# Fitting a nanobody loop to a Gp49-like protein

One leucine on a strand of the target, a phage-derived Gp49-like protein from Bacteroidota, offers a binder two things: a backbone open to hydrogen bonding and a side chain that joins a hydrophobic patch beside a helix. A nanobody meets it with its third binding loop, CDR3. All structures and outcomes here come from computational prediction, and real binding may differ.

Target sequence: MNKKRELYFFKNYFEEFYEAQADKVKKKIIWTLKVIEEIDRIPDIYLKHLKNTTGLYEIRVQVGNNIFRIFCFFDLDNIVVVGNGFQKKTQKTPKQQIERAEQIKREYYESKK

Starting nanobody: QVQLVESGGGLVQAGGSLRLSCAASGSVSSIKGTGWYRQAPGKQRELVAAIKRDGSTAYADSVKGRFTISRGNAKNTVYLQMNSLSVEDTAVYYCAAFALSFAKIPTSPSFYDYWGQGTQVTVSS

Modelled complex:
């Protein structure tokens, strides 16, 4: 069975976030990434489109009461470019984190020129 | 659920060759790629070579042209042919496998889900 999607970690943005997490969180992140690459129609609990952005998506991970969000976007139909992540401390996603994700996306496409 | 077993390590003179083997067992259908890391005394573990299920490969700059990674046809075995060995290649070599699908083979050990126990390669001058 071929995969539905492939992951691409642009520079070290995601890896810096990932490496800072406890092992239990790392395991849940990896499990969630596997869902994203394998499941044809991904439930919103794992991946949600962000309104009023240039096509950003939010990878959604929860471990107990700790909530994590990882921004990504699609290049071509099947490549998931994974960017910055953060631990969500409030009900709303901080605008600063969204702005950072938009900048990472711009940087990615500039690097392809 | 996946087990990796390395073989083929040992002592070899500089300029010589060795072939390492990594045999996978268990839920091998979950493996999307396999590679070799090495760790010399006092150094960080580094990716040497990896091969994806689709046949694409990646090599460390220090081994390009000397090492070749390949996969057995009907077997769950990955080989590392190491030619023109030097003392700088002395290390414990670890087989590792990843279960995620990557467009670019990852170099961070954290994304390799399965690890072997390691096999010593010692290159004498």
């Amino acid at each position: 069975m071929n995969k539905k999607r492939e992951l691409y970690f642009f520079k070290n943005y995601f890896e810096e976030f990932y490496e800072a997490q406890a092992d239990k969180v790392k395991k849940k992140i990896i499990w969630t990434l596997k869902v994203i690459e394998e499941i044809d129609r991904i439930p919103d609990i794992y991946l949600k489109h962000l309104k009023n952005t240039t096509g950003l998506y939010e990878i959604r991970v929860q471990v107990g009461n700790n909530i994590f969000r990882i921004f990504c976007f699609f290049d071509l139909d099947n490549i998931v470019v994974v960017g910055n992540g953060f631990q969500k401390k409030t009900q709303k996603t901080p605008k600063q984190q969204i702005e950072r994700a938009e900048q990472i996306k711009r940087e990615y496409y500039e690097s392809k020129k | 659920q996946v087990q990796l077993v390395e073989s083929g390590g040992g002592l070899v003179q500089a300029g010589g060759s060795l072939r390492l083997s990594c045999a996978a067992s268990g839920s091998v259908s979950s493996i999307k790629g396999t590679g070799w890391y090495r760790q010399a005394p006092g150094k960080q573990r580094e990716l040497v070579a990896a091969i994806k299920r689709d046949g694409s490969t990646a090599y460390a700059d220090s081994v390009k042209g000397r090492f070749t990674i390949s996969r057995g046809n009907a077997k769950n075995t990955v080989y590392l042919q190491m030619n023109s060995l030097s003392v700088e290649d002395t290390a414990v070599y670890y087989c590792a496998a990843f279960a995620l699908s990557f467009a670019k083979i990852p170099t961070s050990p954290s994304f390799y889900d399965y690890w072997g126990q390691g096999t010593q390669v010692t290159v004498s001058s």

Numbering runs sequentially along each chain, with no antibody scheme. At the start, the binder's Ser101 and Ala103 form backbone hydrogen bonds with target Leu7, while its Leu100, Phe102 and Phe111 cover the hydrophobic surface.

## The hydrophobic patch

The first variant puts isoleucine in place of the binder's Ala99 and leucine in place of Phe111, and predicted affinity decreases. The phenylalanine lies against target Phe9, Phe14, Glu15, Tyr18 and Ile30, whereas leucine keeps only Tyr18. Position 99 hardly reaches the target either way, so the lost ring is the likelier cause, though neither mutation is tested alone.

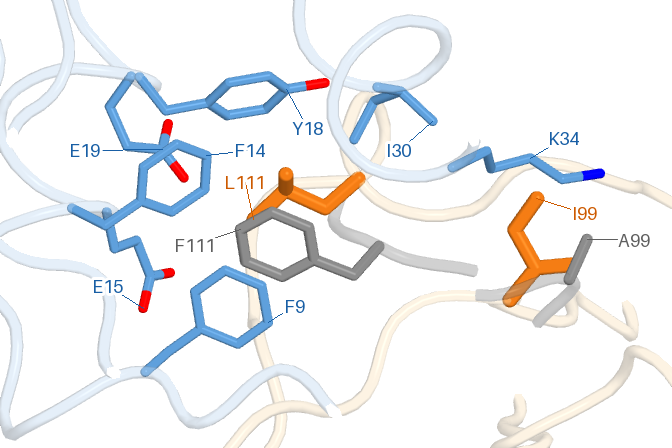
Leucine in place of Phe111 and isoleucine in place of Ala99, with old side chains gray, new ones orange, and target residues including Phe9, Tyr18 and Lys34 blue. Only one of the repeated predictions is pictured each time, with dashes for its possible hydrogen bonds; only those that persist from model to model count as bonds in the text.

Tyrosine in place of Leu100 is expected to hurt. The leucine nestles among target Leu7, Ile30, Leu33, Lys34 and Glu37. Tyrosine gives up Ile30, Leu33 and Lys34 for Phe9, and the binder shifts, losing the backbone bond from its Ser101 to target Leu7. The ring may be too bulky for this pocket.

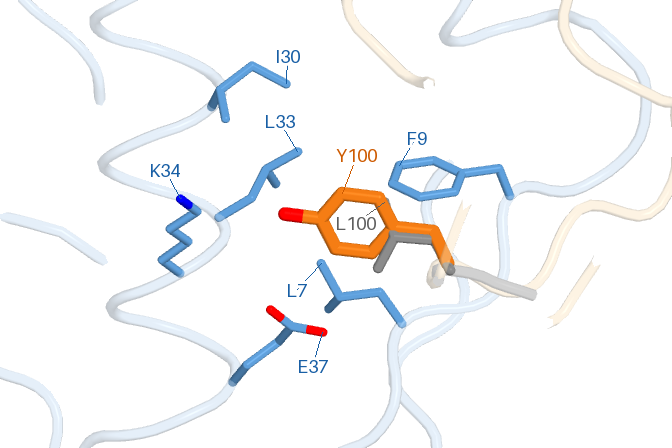
Tyrosine in place of Leu100 near target Leu7, Phe9 and Glu37, with the old binder laid onto the new pose.

With glycine in place of Leu100, predicted affinity decreases sharply. No reliable bound arrangement emerges, but having no side chain presumably leaves the pocket empty and the loop floppier.

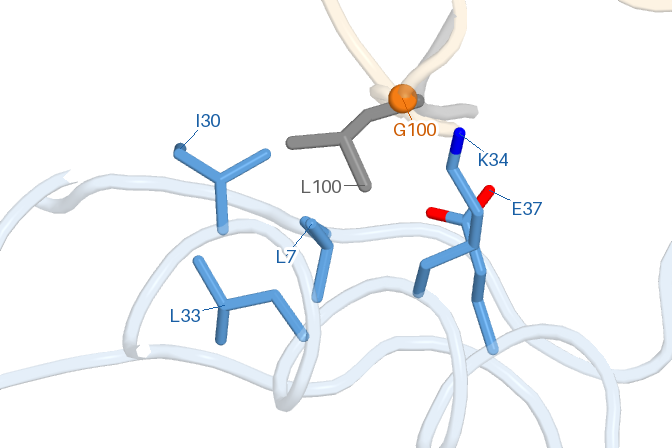
Glycine in place of Leu100, laid onto the earlier pose beside target Leu7, Ile30 and Leu33.

Tyrosine in place of Phe102 leaves predicted affinity about the same. Either ring rests on target Leu7 and Phe9, so the hydroxyl seems tolerated, although binder Leu100 loses touch with target Leu33. The mutation is not kept.

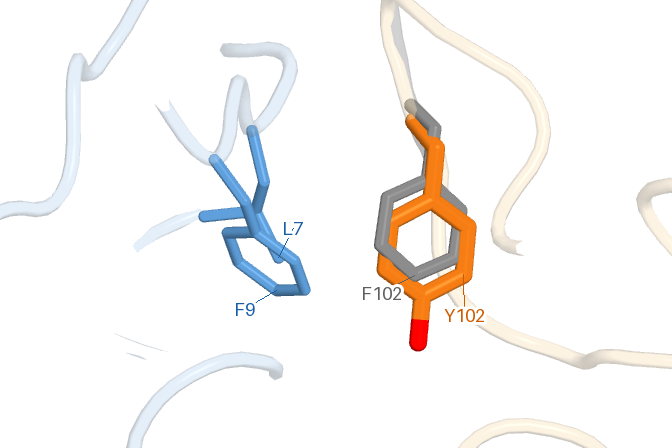
Tyrosine in place of Phe102 beside target Leu7 and Phe9.

## The strand edge and the pocket beside it

Arginine in place of the binder's Lys32, in CDR1, together with glycine in place of Ser101, is predicted to weaken binding greatly. The arginine sits near target Lys3, a like charge. The glycine bonds to the backbone of target Phe9, where serine bonded to Leu7 and Glu37. Repulsion, altered strand pairing or both could be responsible.

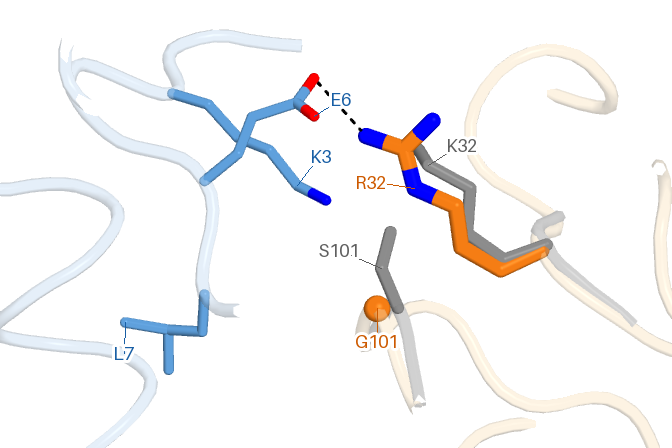
Glycine in place of Ser101 and arginine in place of Lys32 near target Lys3, Glu6 and Leu7, with the old binder laid onto the new pose.

Asparagine in place of Ser101 is expected to hurt. It keeps the backbone bond to target Leu7 and adds bonds to Glu6 and Phe9, but drops the one to Glu37. The salt bridge from binder Lys52 to target Glu6 also goes. These mixed changes do not clearly explain the result.

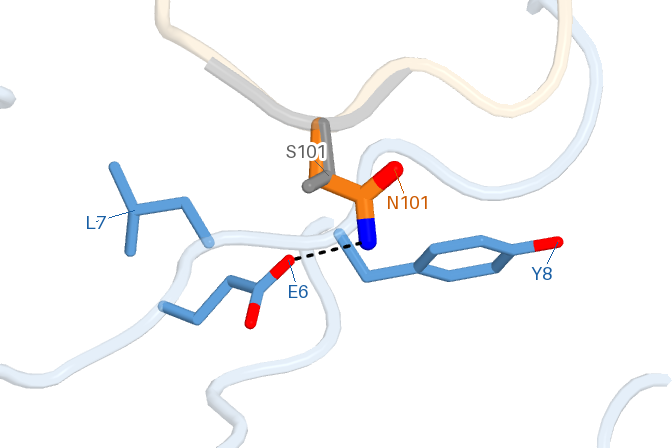
Asparagine in place of Ser101 near target Glu6, Leu7 and Tyr8, with the old binder laid onto the new pose.

Histidine in place of Leu100 brings a large decrease in predicted affinity. It touches target Phe9 and hydrogen bonds to Glu37, but abandons Leu7, Ile30, Leu33 and Lys34. A polar bond appears to be poor compensation for that packing.

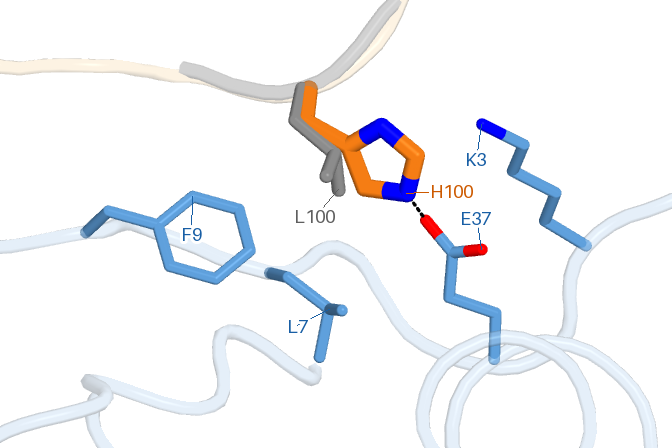
Histidine in place of Leu100 near target Leu7, Phe9 and Glu37, with the old binder laid onto the new pose.

Lysine in place of Leu100 is predicted to weaken binding. It could in principle pair with target Glu37, yet it leaves the pocket and rests only on Phe9 as the binder shifts. Burying a charge in this greasy spot is probably costly.

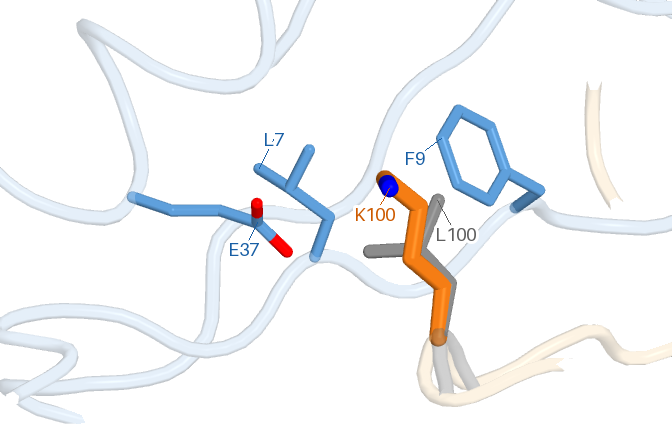
Lysine in place of Leu100 near target Leu7, Phe9 and Glu37, with the old binder laid onto the new pose.

## The helix around target Tyr18

Alanine in place of Leu100, combined with lysine in place of Ser110, is expected to hurt badly. The binder can no longer be placed with confidence. Alanine is probably too short for the pocket, and lysine may disturb the serine's contacts with target Tyr18 and Glu19, but their effects cannot be separated.

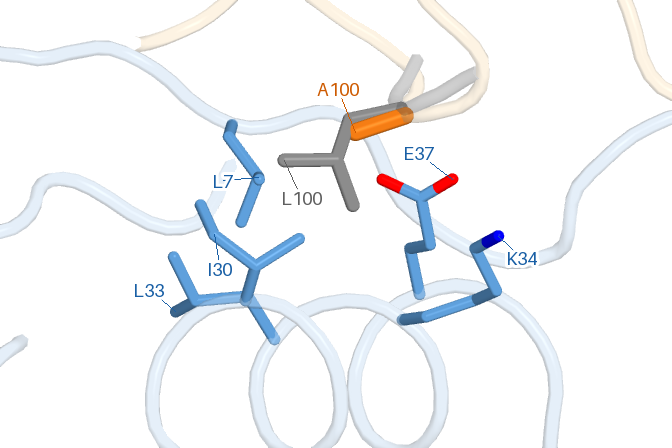
Alanine in place of Leu100, laid onto the earlier pose beside target Leu7, Ile30 and Leu33.

With glutamine in place of Ser101 and tyrosine in place of Phe111, predicted affinity decreases. Glutamine preserves the backbone bonds to target Leu7 and Glu37, while tyrosine loses target Phe9 and Glu15. Binder Leu100 and Phe102 also come away from target Leu7. Looser packing is a plausible cause, and either mutation could produce it.

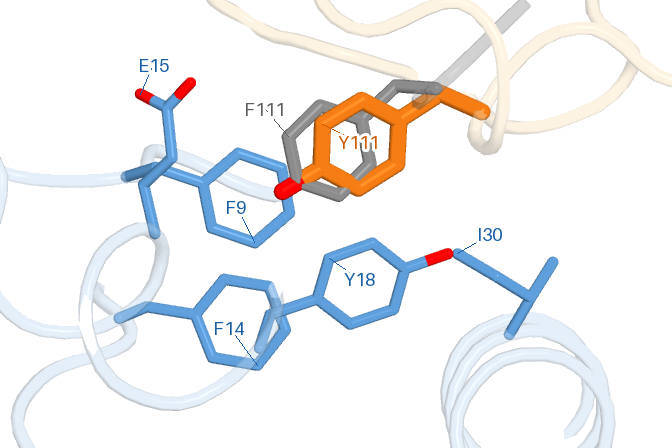
Tyrosine in place of Phe111 among target Phe9, Phe14, Glu15, Tyr18 and Ile30.

## The strand and its acidic neighbours

Asparagine in place of Ala99 plus arginine in place of Ser101 is expected to make little difference. Arginine forms salt bridges with target Glu37 and Glu38, while asparagine, like alanine, only grazes Lys34. Binder Lys52 loses its bridge to target Glu6, so gains and losses may cancel. The starting nanobody remains the best design so far.

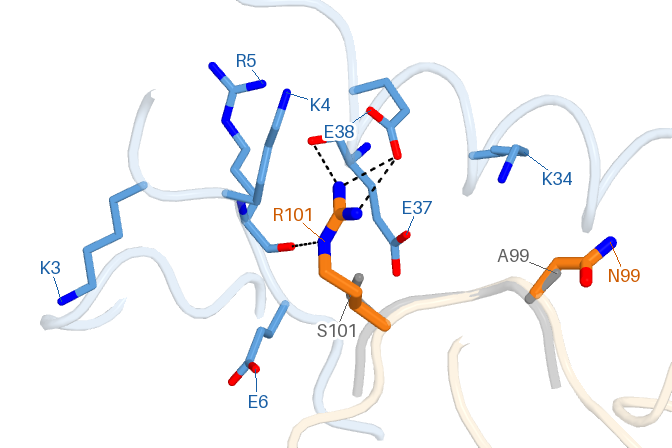
Arginine in place of Ser101 and asparagine in place of Ala99, with target Lys34, Glu37 and Glu38.

Isoleucine in place of Ala103 is predicted to strengthen binding. It retains alanine's backbone bond to target Leu7 and contact with Tyr8, and adds packing against Glu6 and Leu7. Beta-branched side chains suit strands, which may also help. The gain comes despite a few lost contacts, including the binder's Lys52 salt bridge, and this becomes the best design so far.

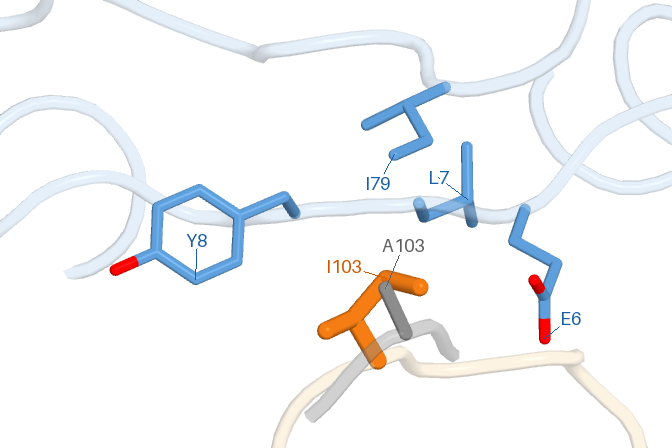
Isoleucine in place of Ala103 beside target Glu6, Leu7, Tyr8 and Ile79.

On that background, tyrosine in place of Ser101 makes predicted affinity decrease steeply. The serine fits among target Lys3, Glu6 and Glu37, where a rigid ring may lack room. Without a trustworthy pose for the variant, that remains a guess.

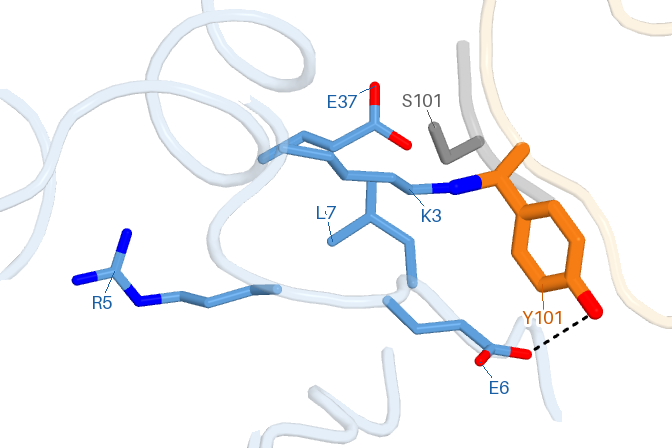
Tyrosine in place of Ser101, with target Lys3, Glu6, Leu7 and Glu37.

Arginine in place of Ser101, now alongside Ile103 and the original Ala99, is expected to help. It keeps the backbone bonds and forms salt bridges with target Glu37 and Glu38, apparently outweighing the like charge of nearby Lys4. Binder Leu100 regains target Glu37, and binder Phe102 regains target Leu7. The earlier neutral result could reflect either Asn99 or the absence of Ile103. Arg101 is carried forward.

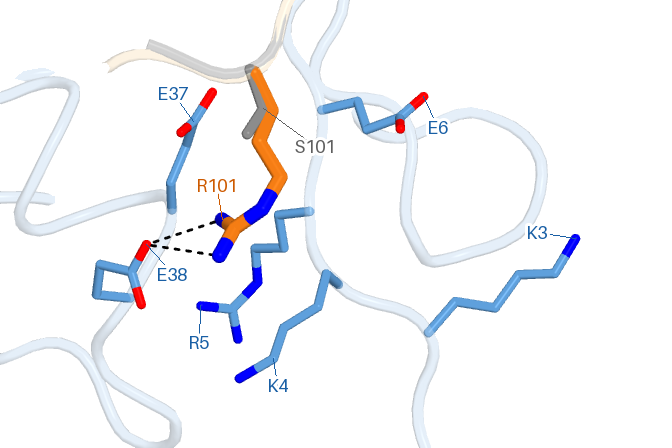
Arginine in place of Ser101 among target Lys4, Glu6, Glu37 and Glu38.

## The helix face at target Ile30 and Lys34

With isoleucine in place of Ala99 and isoleucine in place of Asp113, predicted affinity increases. Where alanine barely reached the target, Ile99 presses on Ile30 and makes a backbone hydrogen bond to Lys34. Ile113 surrenders the aspartate's salt bridge to target Lys34 and only brushes Ile30. The new contacts may outweigh the lost charge pair, though neither mutation can be credited alone. Both join the best design so far.

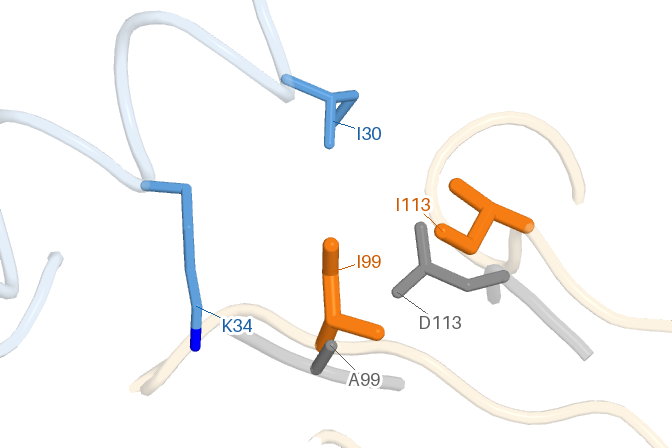
Isoleucine in place of both Ala99 and Asp113, beside target Ile30 and Lys34.

Isoleucine in place of Leu100 is predicted to weaken binding severely. It still meets target Ile30, Leu33 and Lys34, but trades Leu7 and Glu37 for Phe9, and binder Arg101 loses its backbone bond to target Leu7. Moving the branch closer to the backbone seems enough to disturb the neighbouring strand pairing.

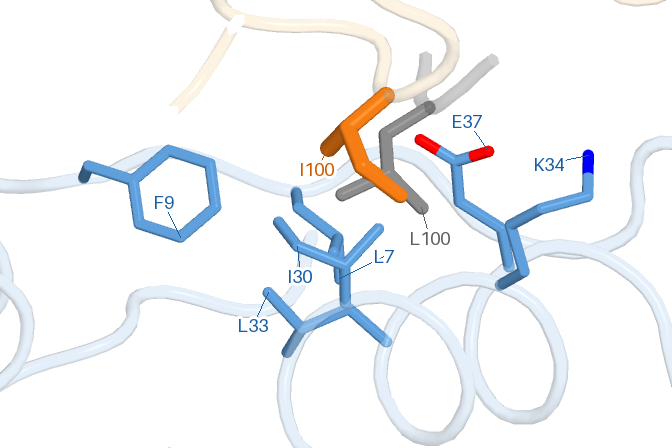
Isoleucine in place of Leu100 among target Leu7, Phe9, Ile30 and Leu33.

## The whole interface

The best design overall carries Ile99, Arg101, Ile103 and Ile113, and is predicted to bind far more strongly than the starting nanobody.

Final sequence: QVQLVESGGGLVQAGGSLRLSCAASGSVSSIKGTGWYRQAPGKQRELVAAIKRDGSTAYADSVKGRFTISRGNAKNTVYLQMNSLSVEDTAVYYCAAFILRFIKIPTSPSFYIYWGQGTQVTVSS

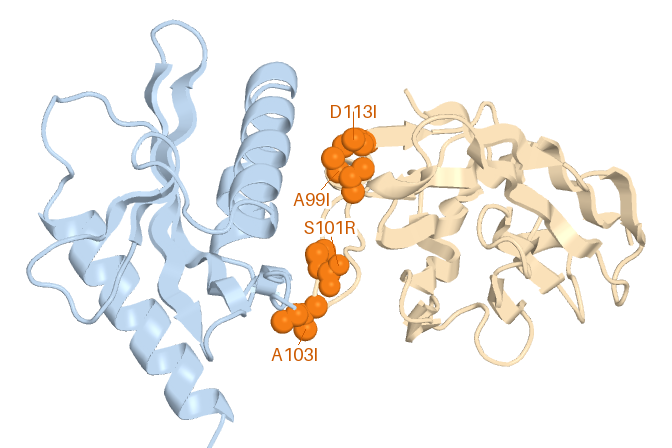
The final complex, with the target pale blue, the binder pale orange and side chains that differ from the start as orange spheres.

The predictions favor a CDR3 that pairs with the backbone of target Leu7 through positions 101 and 103 while covering the adjacent hydrophobic surface. Binder position 100 wants leucine: the smaller, aromatic, charged and differently branched replacements all fare worse. Position 102 accepts phenylalanine or tyrosine. Phenylalanine looks preferable at 111, though its alternatives appear only alongside other mutations.

Along the strand, the predictions favor isoleucine at binder position 103 and, with it, arginine at 101, where asparagine and tyrosine are best avoided. The arginine lies against target Glu37, but its salt bridges are absent from the final model, so charge may be only part of its value. Isoleucines at 99 and 113 are favored as a pair. Above all, avoid trading the fit of binder Leu100 for a new polar contact.